Designing a nanobody against a DUF721 domain-containing protein

The target, a DUF721 domain-containing protein from Coxiellaceae: MQTHDPKSIKQCFQSRSLRLIVQQVRKILAIEKCLNQILPTEIISHYRIVNISQKTLILQLENSALATRVYYLIPHLLEQFTKQKLIGIQKVQCKVCPDFHRVKI

The starting nanobody, numbered sequentially along its chain: EVQLVESGGGQVETGGSLRLSCQASGSFFSLYTMAWFRQRPGKEREFVATIFPSGIDTTYGSSVKGRFTISRDNAKSTVYLQMNSLKPEDTAVYYCYAKFAYLDSWGQGTQVTVSS

Modelled complex:
């Protein structure tokens, strides 16, 4: 006797997945707010968030000079992150990307 | 990801005003931090202004603070740059920029020319 609807099961997954996506978006927005408050605004196009995993925020930066500037600000970022439980970031890593400017057409 | 198209550029005399618009298409405009950059002749692209998703938090480059105003209308997926008290050194191609996490996009630019 078949007692379940495959579409209904997929609908449950999609609803749960949407809730998780919304939580991730809220977390990213909160992290970006902290970044915008602490990092120099003029470098906004020279860094990006590339990963948030295992309480670690990974930032990609255009060059080593910028990575050094951001490195000095990490303690200030972490101080702000601990004020918001939603963020849950305990470590920030900076990665320099030699081909940071990817072609997007 | 969003696509950005600037408009409103043109020629204006010193002391004049222009309003640039940047129309975004694609999903989730309200999540993006929006910014204006410019590239003056013979110079590297430089920061002009940023407006965060809230629509309240704004930041300006020192050379334009007090003269330029950035704003956004999330319902229309549009960001604006009101440029007042224009000077010849404001002559540049103005670019719209959008950023959310690892996603970013640039517009193609709009020319602003300020004559003496």
């Amino acid at each position: 006797m078949q007692t379940h609807d495959p579409k209904s099961i997929k609908q449950c997954f999609q609803s749960r997945s949407l809730r998780l996506i919304v939580q991730q978006v809220r977390k990213i927005l909160a992290i970006e707010k902290c970044l915008n408050q602490i990092l120099p605004t003029e470098i906004i196009s020279h860094y990006r968030i590339v990963n948030i995993s295992q309480k670690t925020l990974i930032l990609q930066l255009e060059n080593s000079a910028l990575a050094t500037r951001v490195y000095y600000l990490i303690p200030h970022l972490l101080e702000q992150f601990t004020k918001q439980k939603l963020i849950g970031i305990q470590k920030v890593q900076c990665k320099v990307c030699p081909d940071f400017h990817r072609v997007k057409i | 990801e969003v696509q950005l198209v600037e408009s409103g550029g043109g020629q204006v005399e010193t002391g004049g005003s222009l309003r640039l618009s940047c129309q975004a298409s694609g999903s989730f405009f309200s999540l993006y931090t929006m910014a204006w950059f410019r590239q003056r002749p013979g110079k590297e692209r430089e920061f002009v202004a940023t407006i965060f998703p809230s629509g309240i938090d704004t930041t300006y480059g020192s050379s334009v603070k007090g003269r330029f105003t950035i704003s956004r209308d999330n319902a229309k997926s549009t960001v604006y740059l009101q440029m007042n008290s224009l000077k010849p050194e404001d002559t540049a191609v103005y670019y719209c920029y959008a950023k959310f996490a690892y996603l970013d996009s640039w517009g193609q630019g709009t020319q602003v020319t300020v004559s003496s």

All structures and outcomes here are computed predictions, untested by experiment.

In the nanobody's CDR2, Thr50 grazes the target's Thr41 and Ile44, and Thr59 rests on Thr41. Is predicted binding tighter or looser after Thr50Ser/Thr59Asn?

Result: Tighter, and this design becomes the current lead. Ser50 has no steady contact, while Asn59 stays on Thr41 and hydrogen-bonds to the target's Asn36. The nanobody's Phe52 also gains packing on the target's Glu32 and Lys33. The new hydrogen bond plausibly helps, though either mutation could contribute.

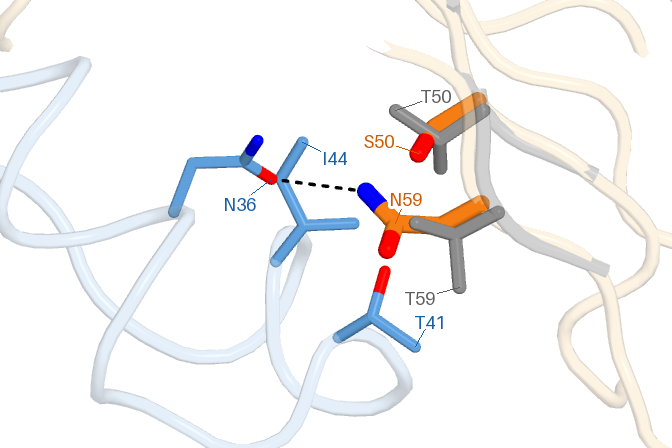
Thr50Ser/Thr59Asn near the target's Asn36, Thr41 and Ile44, with old side chains gray, new ones orange and target residues blue. Here and below, any dashes link polar atoms that lie close in one sampled model; the discussion ignores those that don't recur across predictions.

In CDR3, Lys99 packs against the target's Ile44 and Tyr47 and hydrogen-bonds to their backbone, while Phe100 lies on the target's Ile28 and Leu29. Is Lys99Arg/Phe100Trp predicted to be deleterious to binding?

Result: Yes, severely. No reliable pose emerges. Both replacements are bulkier and may not fit.

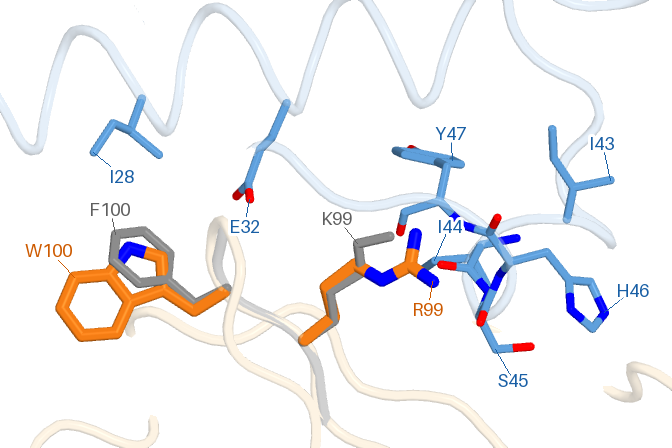
Lys99Arg/Phe100Trp laid onto the lead's pose, near the target's Ile28, Ile44 and Tyr47.

CDR3's Tyr97 sits against the target's Ile44 and Ser45, and the backbone of Ala101 hydrogen-bonds to the target's Glu32. What would you predict for target engagement after Tyr97Arg/Ala101Trp?

Result: Probably much weaker engagement, with no dependable pose. A charge beside a hydrophobic residue, or a large ring replacing a methyl group, could be responsible.

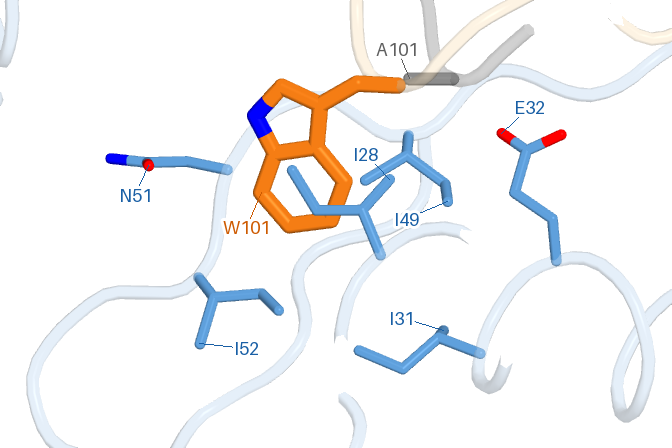
Ala101Trp near the target's Ile28, Glu32 and Ile49.

Asp57 in CDR2 brushes the target's Lys33 and Asn36. Tyr102 in CDR3 pairs backbones with the target's Ile49 and packs on its Val50. In what direction, if any, would Asp57Thr/Tyr102Leu move predicted binding?

Result: Downward. Thr57 makes no lasting contact. Leu102 keeps the backbone bond but trades Val50 for the target's Ile105. Losing the ring or the negative charge may explain the drop.

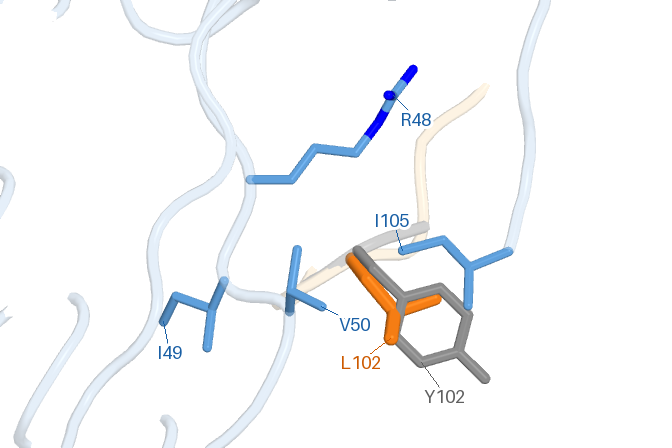
Tyr102Leu near the target's Ile49, Val50 and Ile105.

The lead's Tyr97 covers the target's Ile44 and Ser45, and Tyr102 meets the target's Ile49 and Val50. Should we expect tighter or looser binding after Tyr97Met/Tyr102Gly?

Result: Far looser, as predicted, with no trustworthy pose. Two rings disappear, and flexible glycine may undermine the backbone pairing.

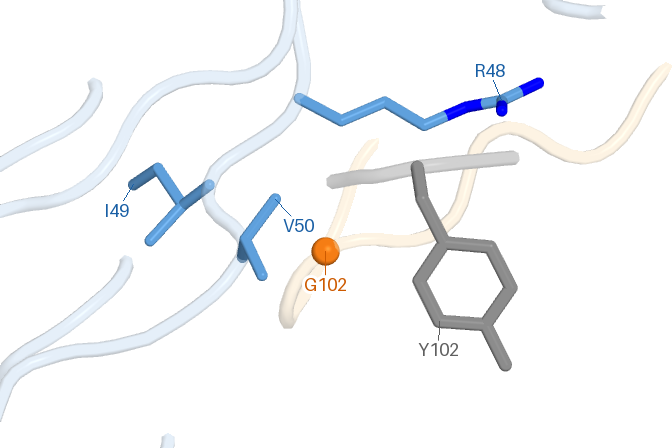
Tyr102Gly beside the target's Arg48, Ile49 and Val50.

Leu31 in CDR1 packs on the target's Val25, and Phe52 in CDR2 on the target's Glu32 and Lys33. Does Leu31Gly/Phe52His harm predicted binding?

Result: Yes, greatly. Gly31 only skims the target's Leu29 and Glu32, and His52 moves to the target's Asn36, forming a hydrogen bond. The nanobody's Phe28 and Phe100 now touch Val25, but apparently cannot make up for the lost packing.

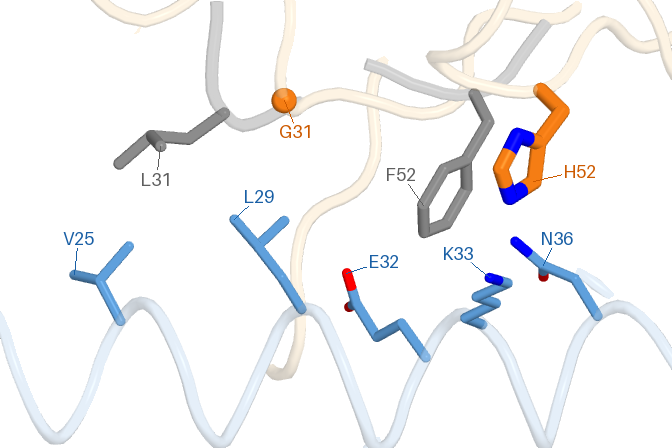
Leu31Gly/Phe52His near the target's Val25, Glu32, Lys33 and Asn36.

Pro53 in CDR2 scarcely reaches the target's Leu29, and Ala101 bonds through its backbone to the target's Glu32. Predict the consequence of Pro53Glu/Ala101Tyr for engagement.

Result: Probably much weaker engagement, in a different pose. Glu53 finds no steady partner. Tyr101 packs on the target's Ile28, Glu32 and Ile49 and hydrogen-bonds to Glu32, but making room for it may displace the nanobody.

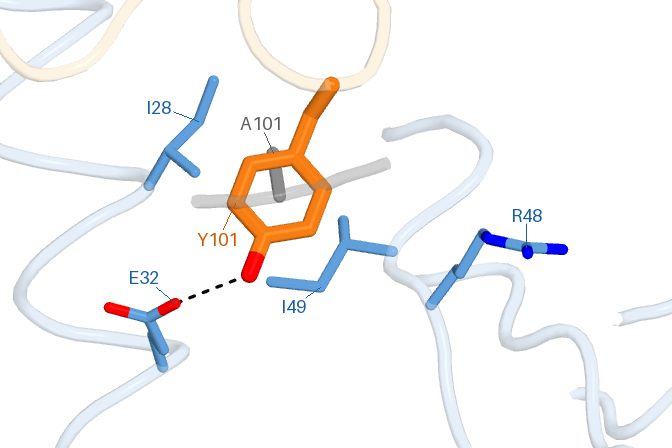
Ala101Tyr among the target's Ile28, Glu32 and Ile49.

The lead's Ser50 has no regular contact, whereas Phe100 rests on the target's Ile28 and Leu29. Which way, if at all, would Ser50Asn/Phe100Tyr move predicted binding?

Result: Sharply downward. Asn50 grazes the target's Ile44, Tyr100 keeps both contacts, and the nanobody's Phe52 leaves the target's Glu32. These modest shifts hardly explain the drop, though a hydroxyl on a hydrophobic patch may be costly.

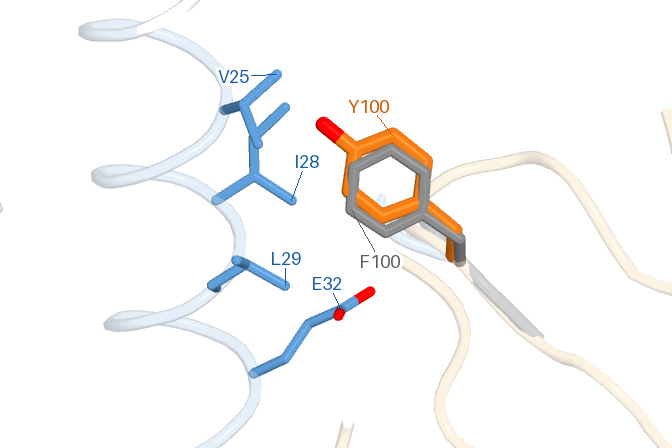
Ser50Asn/Phe100Tyr, showing Tyr100 near the target's Ile28 and Leu29.

Lys99 bonds to the target's backbone at Ile44 and Tyr47, and CDR3's Asp104 lightly touches the target's Arg48. Tighter or looser predicted binding after Lys99Asn/Asp104Arg?

Result: Much looser, with no credible pose. Asparagine is probably too short to replace lysine, and Arg104 would bring like charges together.

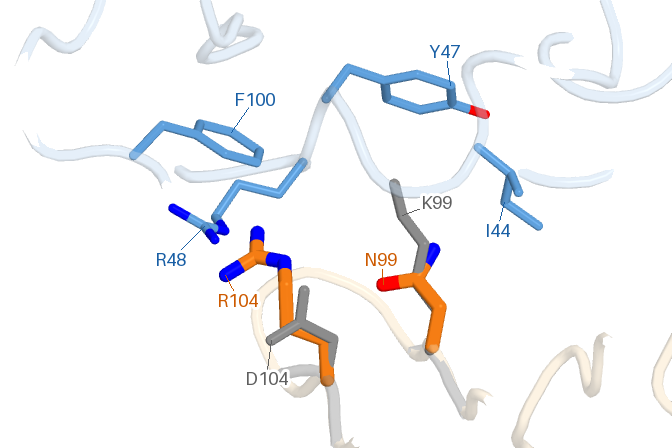
Lys99Asn/Asp104Arg superimposed on the lead's pose, near the target's Ile44, Tyr47 and Arg48.

Again, Ser50 lacks a steady partner and Phe100 covers the target's Ile28 and Leu29. Is Ser50Phe/Phe100His expected to be deleterious?

Result: Yes, strongly, and the predicted pose is uncertain. Phe50 may crowd the interface, while histidine offers a smaller, more polar ring to two hydrophobic side chains.

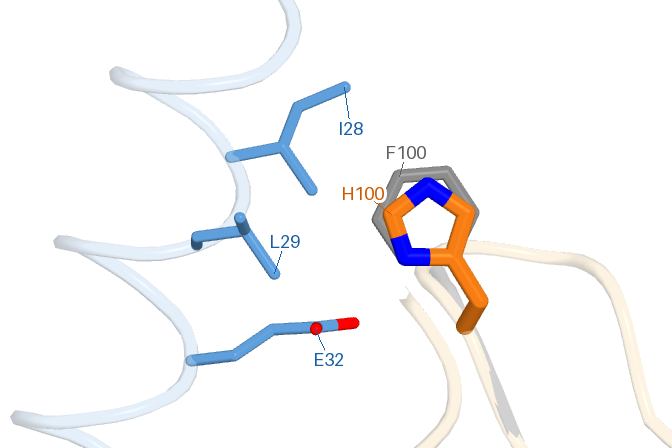
Phe100His placed on the lead's pose, near the target's Ile28, Leu29 and Glu32.

Leu31 contacts the target's Val25, and Phe52 the target's Glu32 and Lys33. What do you predict for engagement after Leu31Thr/Phe52Tyr?

Result: Probably weaker engagement. Thr31 only brushes the target's Val25 and Leu29. Tyr52 shifts onto the target's Asn36 and hydrogen-bonds to its backbone. As with His52, that bond seems not to repay the packing lost at the two positions.

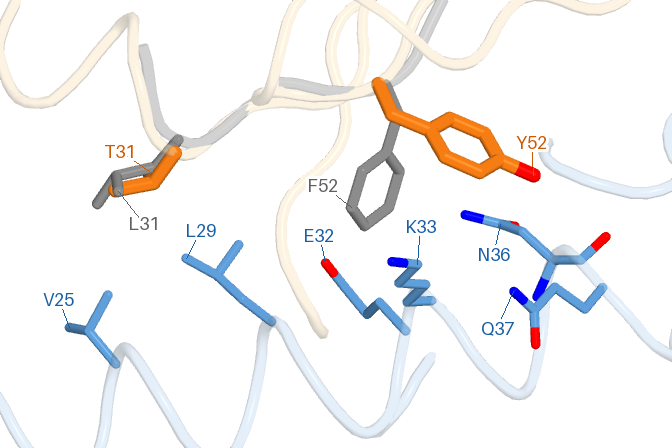
Leu31Thr/Phe52Tyr near the target's Val25, Leu29 and Asn36.

Tyr97 and Lys99 both press on the target's Ile44, with Lys99 also bonding to the backbone there and at Tyr47. In what direction, if any, would Tyr97Arg/Lys99Ser move modelled binding?

Result: Steeply downward, leaving no reliable pose. Serine probably cannot reach those backbone groups, and arginine seems a poor cover for Ile44.

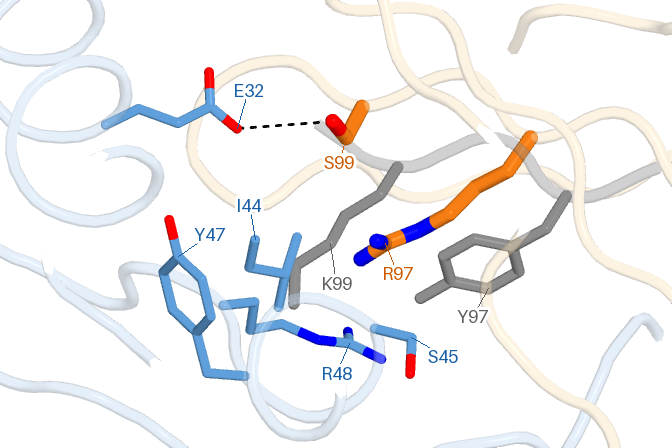
Tyr97Arg/Lys99Ser near the target's Ile44, Ser45 and Tyr47.

The lead's Asn59 bonds to the target's Asn36 and rests on its Thr41, while Phe100 lies on the target's Ile28 and Leu29. Is binding predicted to tighten or loosen after Asn59Leu/Phe100Tyr?

Result: It loosens greatly. Leu59 packs on Asn36 and Thr41 without the hydrogen bond, and Tyr100 keeps its contacts. The nanobody's Phe52 exchanges the target's Glu32 for Gln37, and its Asp57 gains a salt bridge to the target's Lys33. Both Tyr100 designs fare badly, casting suspicion on the hydroxyl without isolating it.

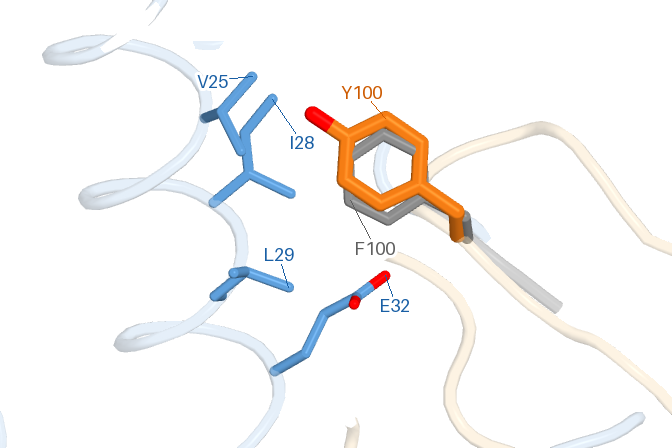
Phe100Tyr beside the target's Val25, Ile28 and Leu29.

In CDR3, Phe100 packs on the target's Ile28 and Leu29, and Ala101 bonds to the target's Glu32. Is Phe100Arg/Ala101Asn deleterious to predicted binding?

Result: Yes, heavily, with no convincing pose. Arginine puts charge on a hydrophobic patch, and asparagine may be too large for position 101.

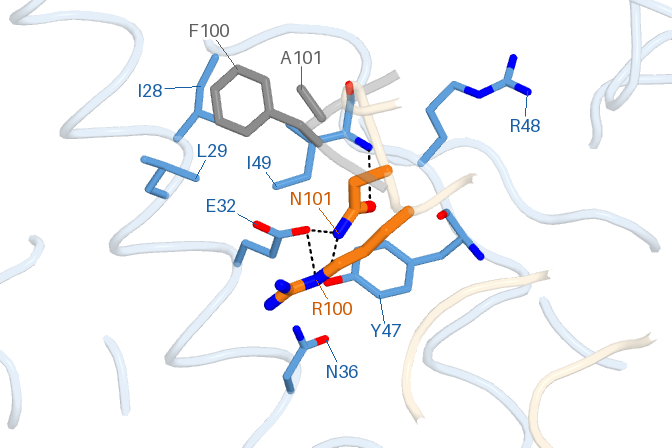
Phe100Arg/Ala101Asn near the target's Ile28, Leu29 and Glu32.

Phe52 leans on the target's Glu32 and Lys33, and Tyr97 on the target's Ile44 and Ser45. Predict what Phe52Arg/Tyr97Phe does to engagement.

Result: Probably stronger engagement, and this design becomes the current lead. Arg52 keeps both contacts, adds packing on the target's Asn36 and hydrogen-bonds to the target's backbone at Leu29. Phe97 preserves the tyrosine's contacts. Arginine's long reach plausibly helps, but shedding the hydroxyl at 97 might too.

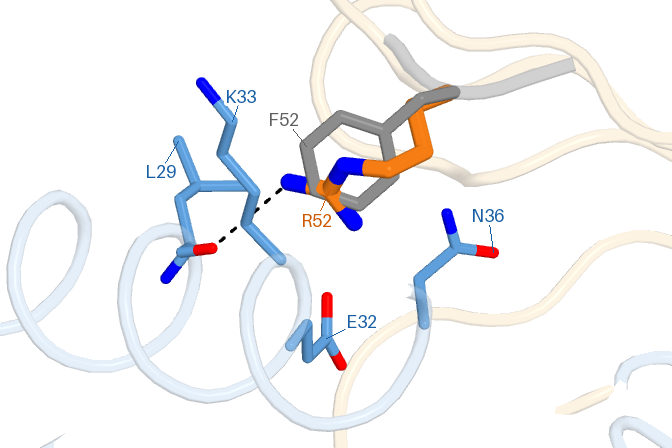
Phe52Arg beside the target's Leu29, Glu32, Lys33 and Asn36.

In this lead, Asp57 grazes the target's Lys33, and Ala101's backbone bonds to the target's Glu32 and Ile49. Which way, if any, would Asp57Tyr/Ala101Tyr move predicted binding?

Result: Far downward, and the pose changes. Tyr57 holds no steady contact. Tyr101 packs on the target's Ile28, Glu32 and Ile49 and bonds to Glu32, but loses the backbone pairing with Ile49. Both Tyr101 designs shift the pose, suggesting too little room for the ring.

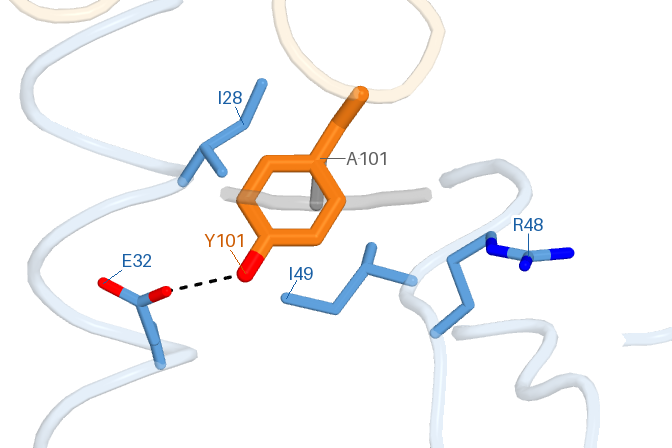
Ala101Tyr near the target's Ile28, Glu32, Arg48 and Ile49.

The lead's Phe97 packs on the target's Ile44 and Ser45, and Asp104 forms a salt bridge with the target's Arg48. Tighter or looser predicted binding after Phe97Tyr/Asp104His?

Result: Much looser, with no dependable pose. Earlier leads accommodate Tyr97, so losing the acid opposite Arg48 is the likelier cause.

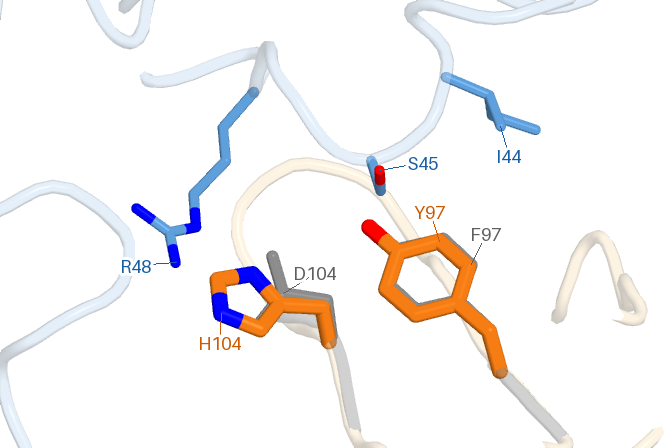
Phe97Tyr/Asp104His overlaid on the lead's pose, near the target's Ile44, Ser45 and Arg48.

The best design overall carries Thr50Ser/Phe52Arg/Thr59Asn/Tyr97Phe and is predicted to bind far better than the starting nanobody, in a confidently modelled pose.

Its sequence: EVQLVESGGGQVETGGSLRLSCQASGSFFSLYTMAWFRQRPGKEREFVASIRPSGIDTNYGSSVKGRFTISRDNAKSTVYLQMNSLKPEDTAVYYCFAKFAYLDSWGQGTQVTVSS

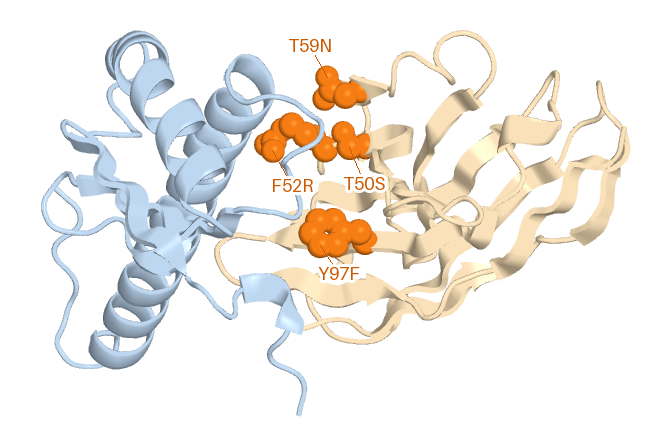
The final complex, with the target pale blue, the nanobody pale orange and side chains that differ from the start as orange spheres.

What does this target want? Since the mutations come in pairs, preferences at single positions are inferences. The predictions favor hydrophobic cover: Leu31 on the target's Val25, Phe100 on its Ile28 and Leu29, and Phe97 on its Ile44 and Ser45. The nanobody's unchanged Thr33, Phe37, Phe47 and Trp106 add packing along the target's Thr41 to Ser45 loop.

They also favor well-placed polar groups: Arg52 and Lys99 reaching the target's backbone, Asn59 bonding to its Asn36 and Thr41, and Asp104 facing its Arg48. Small Ala101 and aromatic Tyr102 suit the backbone pairing with the target's Ile49.

They disfavor bulk at nanobody positions 50 and 101, smaller side chains at 31, charge at 97, and replacing Lys99, Phe100 or Asp104. Extra contacts appear to be a poor bargain when they cost existing packing or disturb the pose.